The site on this target, a dATP/dGTP diphosphohydrolase N-terminal domain-containing protein, posed a problem of mixed chemistry. Acidic, polar and hydrophobic side chains shared one helix, which ran into a loop with exposed backbone, so a binder had to cover greasy surface without stranding the polar groups beside it.

Target sequence: MKPDYAKAIDATTQEVVDATLMWPNPANSAHEAYAVLAEEVDELWDHVKTNQKRRDVGAMYKEAIQVAAMAIRFAAEVANEERGRR

Starting minibinder, 71 residues: SPPNDEPVPAPDRERFHRLLRRYRYARAAGDAGRAARLEEELVALLARLFKISPDQARFMIREIGPVPPDQ

Structure prediction before any mutation:
């Protein structure tokens, strides 16, 4: 099986849209945005630390996409010239 | 305290997902005319809901690929 970067980018864009439809207000602070991202990373780690034979690859993929989407939202909503100085 | 991050109203979210599904299928089918019309509806809707430029909305919409054939 070979890598499919286009599929992952597509899924990430969809997740950014879906998450923003559910939480349309930009994050209020870098601390708030980091906490959201870190929670997703912790959930991804739970999959990574599971024995490879028992690991749910589909769930791990979805969690990795959520991490990517939250990082994009961090960059777009918080870590920009105007908002990051707050 | 009142929530600062209430969801976009469900009718708007449902309309977006319905239009997006149709757009992805039109692209997969090669129906350029239908895809173009749906794209304009999606761009206008997303630009309004996210308060972003139509150009940014179009970029995001186009990054979402067509729906694959039955798997």
């Amino acid at each position: 099986m070979k890598p499919d970067y286009a599929k992952a980018i597509d899924a990430t864009t969809q997740e950014v849209v879906d998450a923003t439809l559910m939480w349309p207000n930009p994050a209020n602070s870098a601390h708030e945005a980091y906490a959201v991202l870190a929670e997703e990373v912790d959930e991804l780690w739970d999959h990574v630390k599971t024995n490879q034979k028992r690991r749910d690859v589909g769930a791990m993929y979805k969690e990795a996409i959520q991490v990517a989407a939250m990082a994009i939202r961090f960059a777009a909503e918080v870590a920009n010239e105007e908002r990051g100085r707050r | 305290s009142p929530p600062n991050d209430e969801p976009v109203p469900a009718p708007d979210r449902e309309r977006f997902h319905r239009l997006l599904r149709r757009y992805r299928y039109a692209r997969a089918a090669g129906d350029a005319g239908r895809a173009a019309r749906l794209e304009e509806e999606l761009v206008a809707l997303l630009a309004r809901l996210f308060k972003i430029s139509p150009d940014q909305a179009r970029f995001m919409i186009r990054e979402i690929g067509p729906v694959p054939p039955d798997q």

All structures and binding effects described here were computed, not measured. Each design made one swap in the baseline, the best binder up to that point, and only improvements were carried forward.

## Design 1: Arg24 to Glu

Arg24, on the binder's first helix, formed a salt bridge with target Asp10. Swapping it for Glu seemed to hurt predicted binding. The variant could not be placed reliably on the target, plausibly because an attraction to Asp10 had become a repulsion.

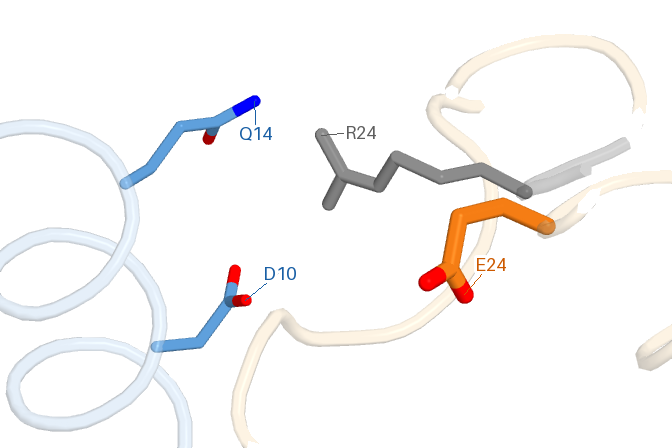
Arg24 to Glu beside target Asp10 and Gln14, with the old side chain in gray, the new one in orange and target residues in blue. Only one of the repeated predictions is pictured each time, with dashes for its possible hydrogen bonds; the description keeps to bonds found in a majority of the models.

## Design 2: Gly65 to Tyr

Gly65, on the binder's third helix, hydrogen-bonded through its backbone to target Asp10. With Tyr there, predicted affinity stood below the baseline's. No dependable binding geometry emerged, and the ring may have been too bulky for so close an approach.

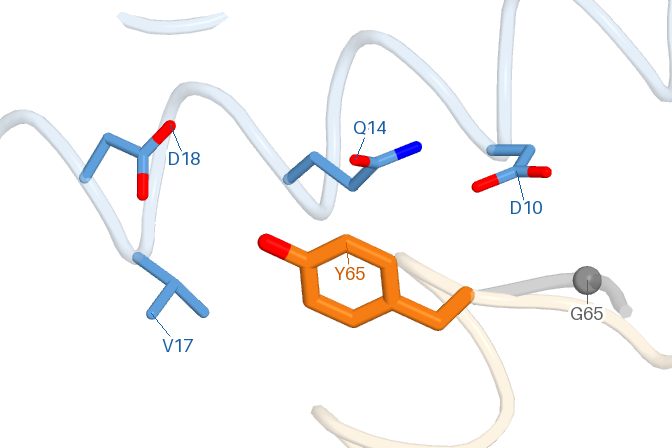
Gly65 to Tyr, laid onto the earlier design's pose, with target Asp10, Gln14, Val17 and Asp18.

## Design 3: Pro66 to Asn

Pro66, also on the third helix, had no steady contact with the target. Asn made the binder stickier in the prediction, and the swap was carried forward.

Asn66 only grazed target Asp10, but its surroundings shifted. Binder Val67 settled against Asp10, and binder Glu63 came close to that like charge. The binder also lost the bonds from Arg24 and Gly65 to Asp10, and from His17 to target Asp18. These contacts did not explain the gain, though removing proline may have relaxed the helix.

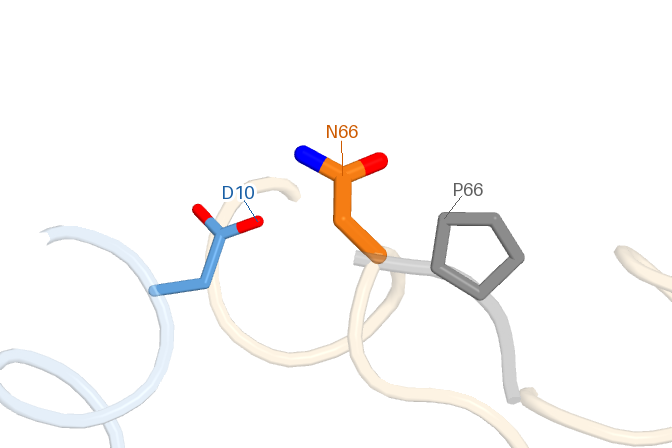
Pro66 to Asn beside target Asp10.

## Design 4: Glu63 to Asp

Binder Glu63 rested on target Thr13, near the negative charge of Asp10. Shortening it to Asp seemed not to matter for predicted binding. Asp63 kept the Thr13 contact and added a hydrogen bond to it, but the charge conflict presumably remained.

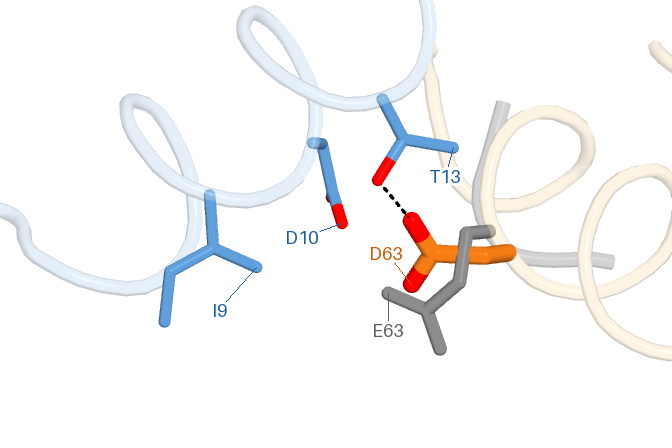
Glu63 to Asp with target Ile9, Asp10 and Thr13.

## Design 5: Ile64 to Thr

Ile64, on the binder's third helix, lay against target Thr13 and Gln14. After the swap to Thr, computed affinity fell below the baseline's. Thr64 only brushed target Thr13 and Val17, and binder Asp5 lost a hydrogen bond to the backbone of target Asn25. The smaller, more polar side chain probably covered this patch poorly.

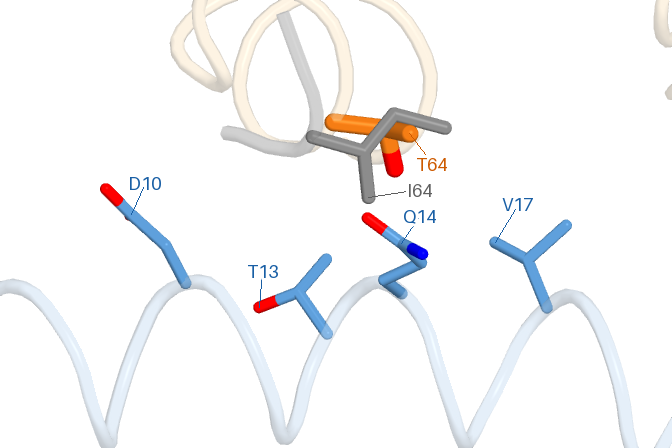
Ile64 to Thr with target Asp10, Thr13, Gln14 and Val17.

## Design 6: Leu49 to Lys

Leu49, on the binder's second helix, made glancing contact with target Leu21. Lys rendered the binder far less sticky in the prediction, with no reliable placement on the target. So light a contact hardly explained the loss. The leucine may have supported the binder's own fold, or a charge may have been unwelcome near Leu21.

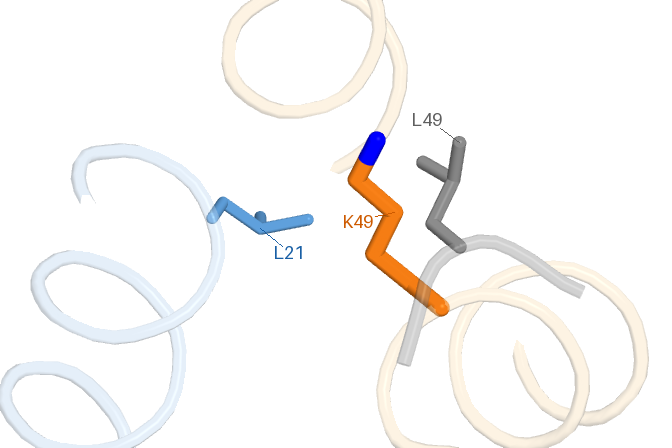
Leu49 to Lys beside target Leu21.

## Design 7: Ile64 to Leu

Binder Ile64, resting on target Thr13 and Gln14, was swapped for its isomer Leu. Predicted binding seemed unaffected. Leu64 kept both contacts and reached target Val17, while binder Glu63 slipped off Thr13. Similar size and hydrophobicity apparently sufficed, despite the different branching.

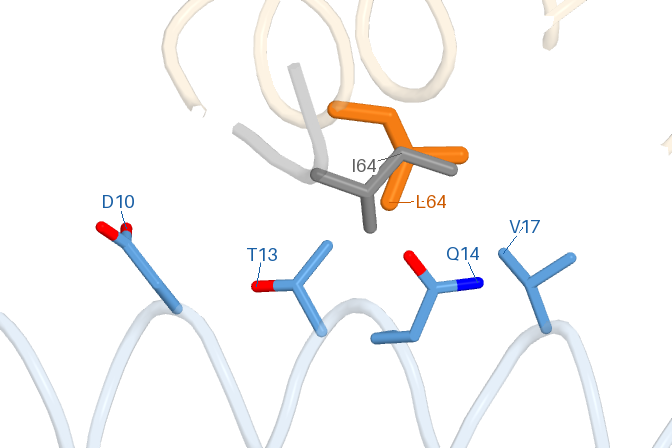
Ile64 to Leu with target Asp10, Thr13, Gln14 and Val17.

## Design 8: Val67 to Asn

Val67, in the loop after the binder's third helix, leaned on target Asp10. With Asn there, modelled affinity stood level with the baseline's. Asn67 only skimmed target Asp10, Ala11 and Gln14, suggesting that the valine's closer contact had contributed little.

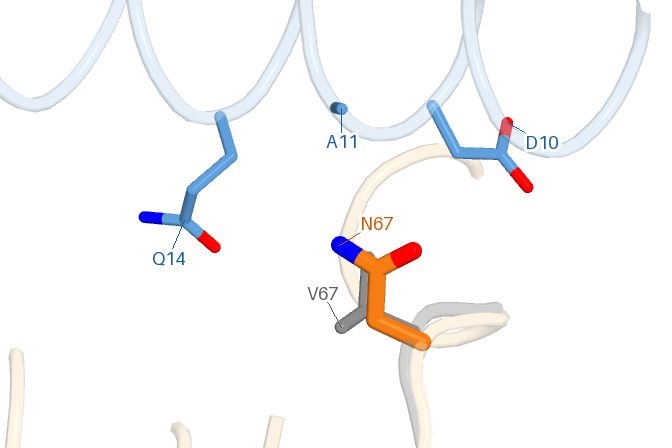
Val67 to Asn with target Asp10, Ala11 and Gln14.

## Design 9: Ile64 to Phe

Phe replaced binder Ile64 over target Thr13 and Gln14. The modelled binder became far less sticky and had no trustworthy bound arrangement. Since Leu had been tolerated and Thr had cost binding, the position probably needed a medium-sized hydrophobic group and lacked room for a rigid ring.

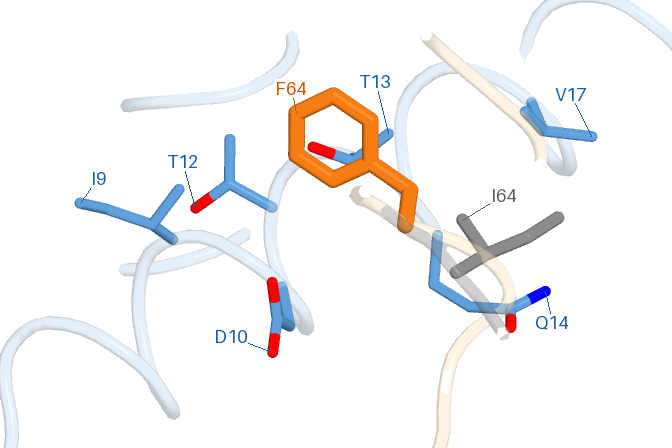
Ile64 to Phe, laid onto the earlier design's pose, with target residues including Thr13, Gln14 and Val17.

## Design 10: Asp5 to Leu

Asp5, in the binder's N-terminal loop, lay against target Trp23 and Asn25 and hydrogen-bonded to the Asn25 backbone. Leu seemed to weaken predicted binding. Only a faint contact with Asn25 survived, probably because a hydrocarbon side chain could not supply that hydrogen bond.

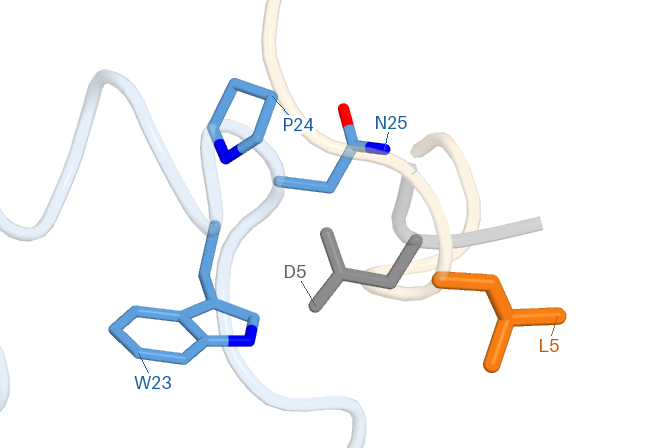
Asp5 to Leu with target Trp23, Pro24 and Asn25.

## Design 11: Glu63 to Arg

Binder Glu63, lying on target Thr13 close to Asp10, was swapped for Arg. Predicted affinity stood far above the baseline's, and this design became the new baseline.

Arg63 formed a salt bridge with Asp10 and still rested on Thr13. Since the equally negative Asp had made no real difference here, the likely cause was the change from repulsion to attraction, with arginine's long stem preserving the packing.

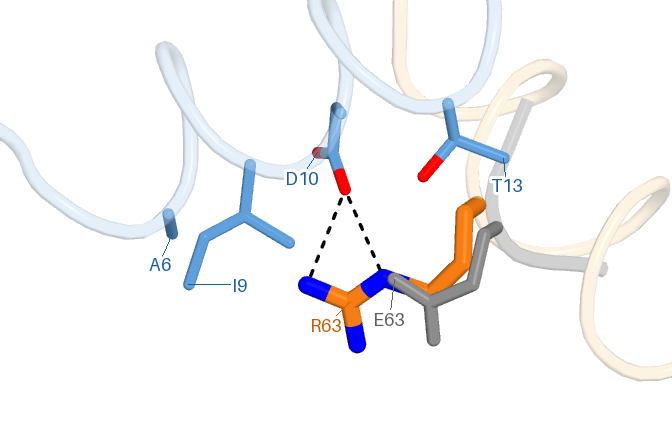
Glu63 to Arg with target Ala6, Ile9, Asp10 and Thr13.

## Design 12: Glu6 to Arg

Glu6, in the binder's N-terminal loop, scarcely reached target Met22 and Pro24. Arg left the binder about as sticky as before in the prediction. Its contacts were equally faint, and the reversed charge apparently had no partner to act on.

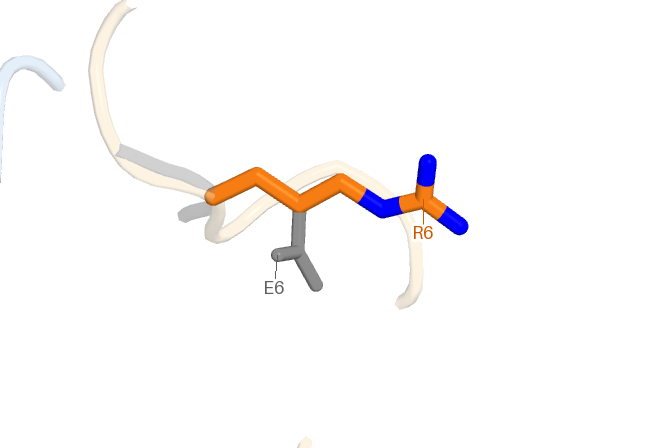
Glu6 to Arg, with no target residue close enough to be drawn.

## Design 13: Arg13 to Ala

Arg13, on the binder's first helix, lay across target Leu21 and Met22. Trimming it to Ala seemed to hurt predicted binding badly. Ala13 made no lasting contact, and binder Asn66 lost the packing it had by then against target Asp10. The arginine had probably served as a long cover for the two hydrophobic residues.

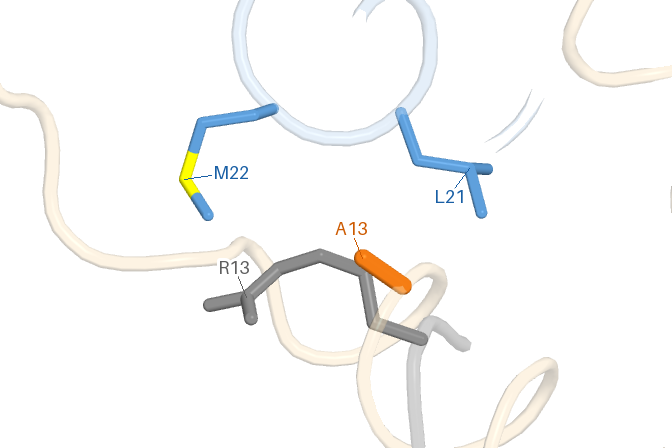
Arg13 to Ala with target Leu21 and Met22.

## Design 14: Glu6 to Trp

Binder Glu6, at the fringe of target Met22 and Pro24, was swapped for Trp. Computed affinity came out below the baseline's. The ring gained no firmer contact, and binder Met60 lost its packing against target Thr13. The local contacts offered no explanation, though the bulk may have shifted how the binder sat.

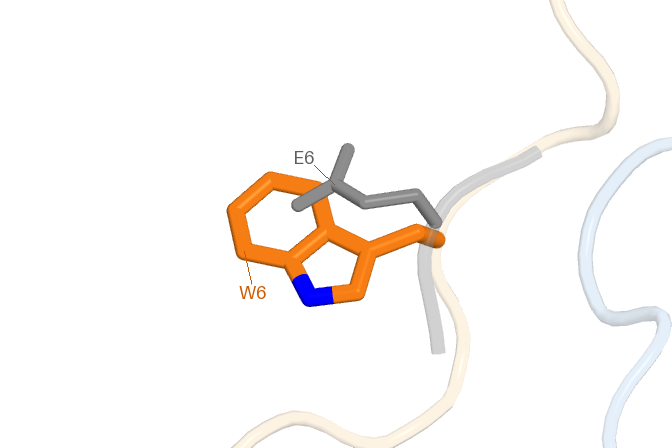
Glu6 to Trp, with no target residue near enough to be shown.

## Design 15: Arg24 to Ala

In this baseline, binder Arg24 hydrogen-bonded to target Gln14. Ala made the modelled binder much less sticky. Ala24 had no steady partner, and binder Asn66 again came away from target Asp10. Together with the earlier Glu swap, this suggested that the position needed a long hydrogen-bond donor, perhaps also a positive charge.

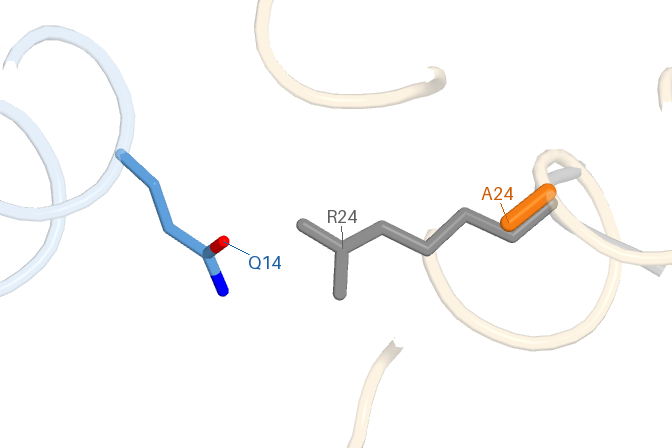
Arg24 to Ala beside target Gln14.

## Design 16: His17 to Ser

His17, on the binder's first helix, lightly touched target Asp18 and Leu21. Ser seemed to make no real difference to predicted binding, although it kept no steady contact. The histidine had already lost its hydrogen bond to Asp18 and probably had little left to contribute.

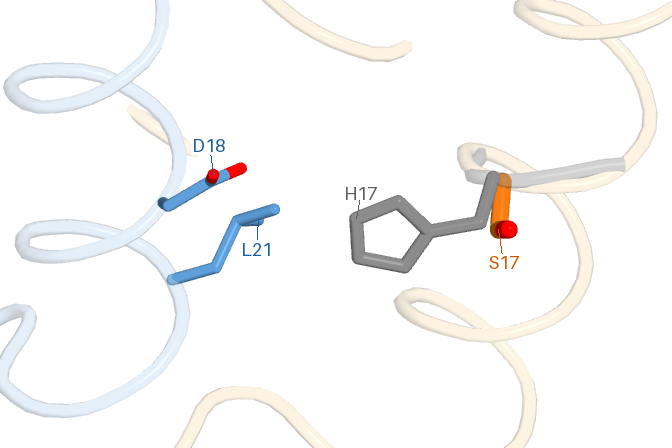
His17 to Ser with target Asp18 and Leu21.

## Design 17: Glu6 to Gly

Gly replaced binder Glu6, which had only grazed target Met22 and Pro24. Expected affinity stayed level with the baseline's. The same faint contacts persisted without a side chain, so the glutamate appeared dispensable.

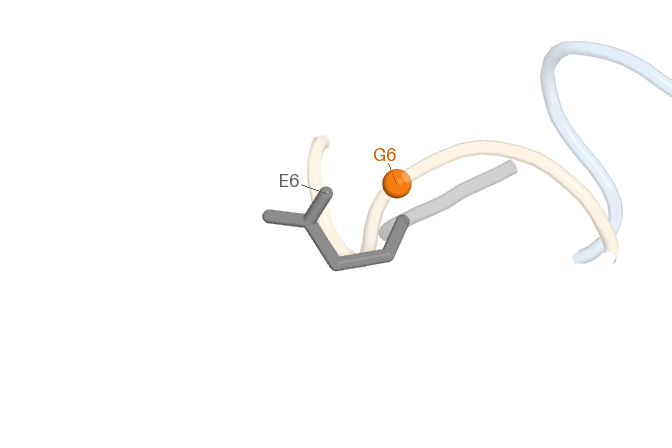
Glu6 to Gly, with no target residue within drawing range.

## Design 18: Asp5 to Asn

In this baseline, binder Asp5 only brushed target Asn25. Asn rendered the binder stickier in the prediction, and the swap was kept. Asn5 nestled against target Trp23 and Asn25 and hydrogen-bonded to the Asn25 backbone, as Asp had in an earlier baseline. A neutral amide, able to donate as well as accept hydrogen bonds, was probably easier to bury against this loop.

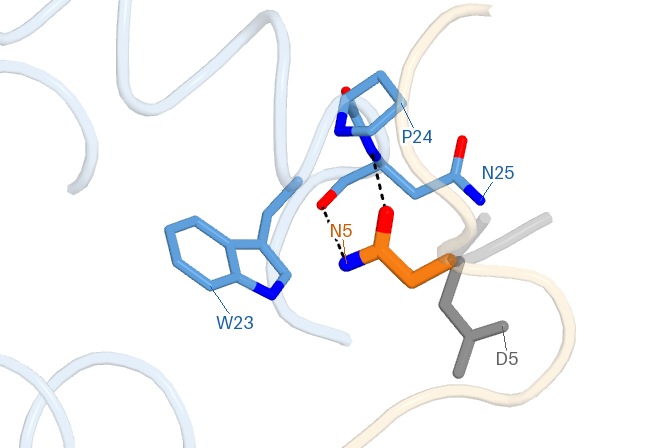
Asp5 to Asn with target Trp23, Pro24 and Asn25.

## Design 19: Phe50 to Asn

Phe50, on the binder's second helix, covered target Val17, Thr20 and Leu21. Asn seemed to harm predicted binding. Asn50 hydrogen-bonded to Thr20, while binder Leu46, Leu49 and Met60 gained contact with target Val17, Leu21 and Val16, respectively. These additions apparently could not replace the ring's broad hydrophobic cover.

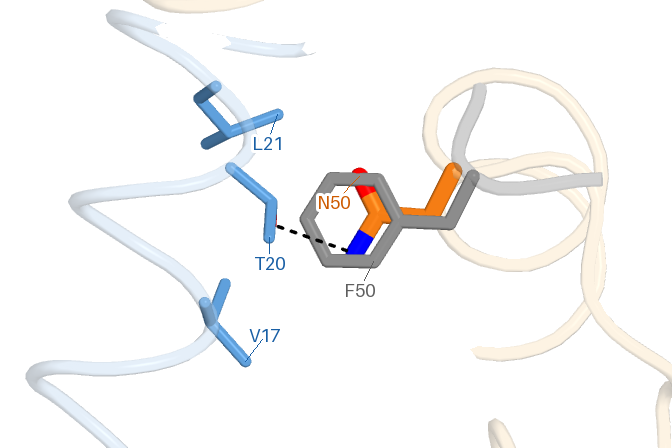
Phe50 to Asn with target Val17, Thr20 and Leu21.

## The resulting binder and the target's preferences

The best binder was design 18, which combined Pro66 to Asn, Glu63 to Arg and Asp5 to Asn. Its predicted binding was far better than the starting design's, and its interface was modelled with confidence.

Final sequence: SPPNNEPVPAPDRERFHRLLRRYRYARAAGDAGRAARLEEELVALLARLFKISPDQARFMIRRIGNVPPDQ

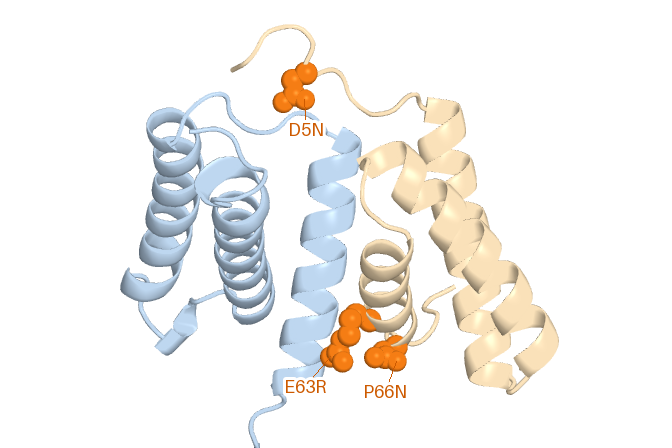
The whole final complex, with the target in pale blue, the binder in pale orange and side chains that differ from the start as orange spheres.

Around target Asp10, Thr13 and Gln14, the predictions favored Arg at binder position 63 for a salt bridge, Arg at 24 for a hydrogen bond, and Ile or Leu at 64 for packing. Nearby on the binder, they preferred Gly to Tyr at 65 and Asn to Pro at 66.

Over the target's hydrophobic Val17, Leu21 and Met22, they favored keeping binder Phe50 and Arg13, with Leu49 alongside. At the target loop, they favored a neutral amide at binder position 5. Binder Phe16 on the hydrophobic patch and the backbone hydrogen bonds of binder Asn4 and Val8 were present at both start and finish, but went untested.

Binder positions 6, 17 and 67 allowed some latitude, apart from Trp at 6. The choices to avoid, by these predictions, were acids at 24 or 63, trimming Arg13 or Arg24, Leu at 5, polar replacements at 49, 50 or 64, and aromatic bulk at 64 or 65.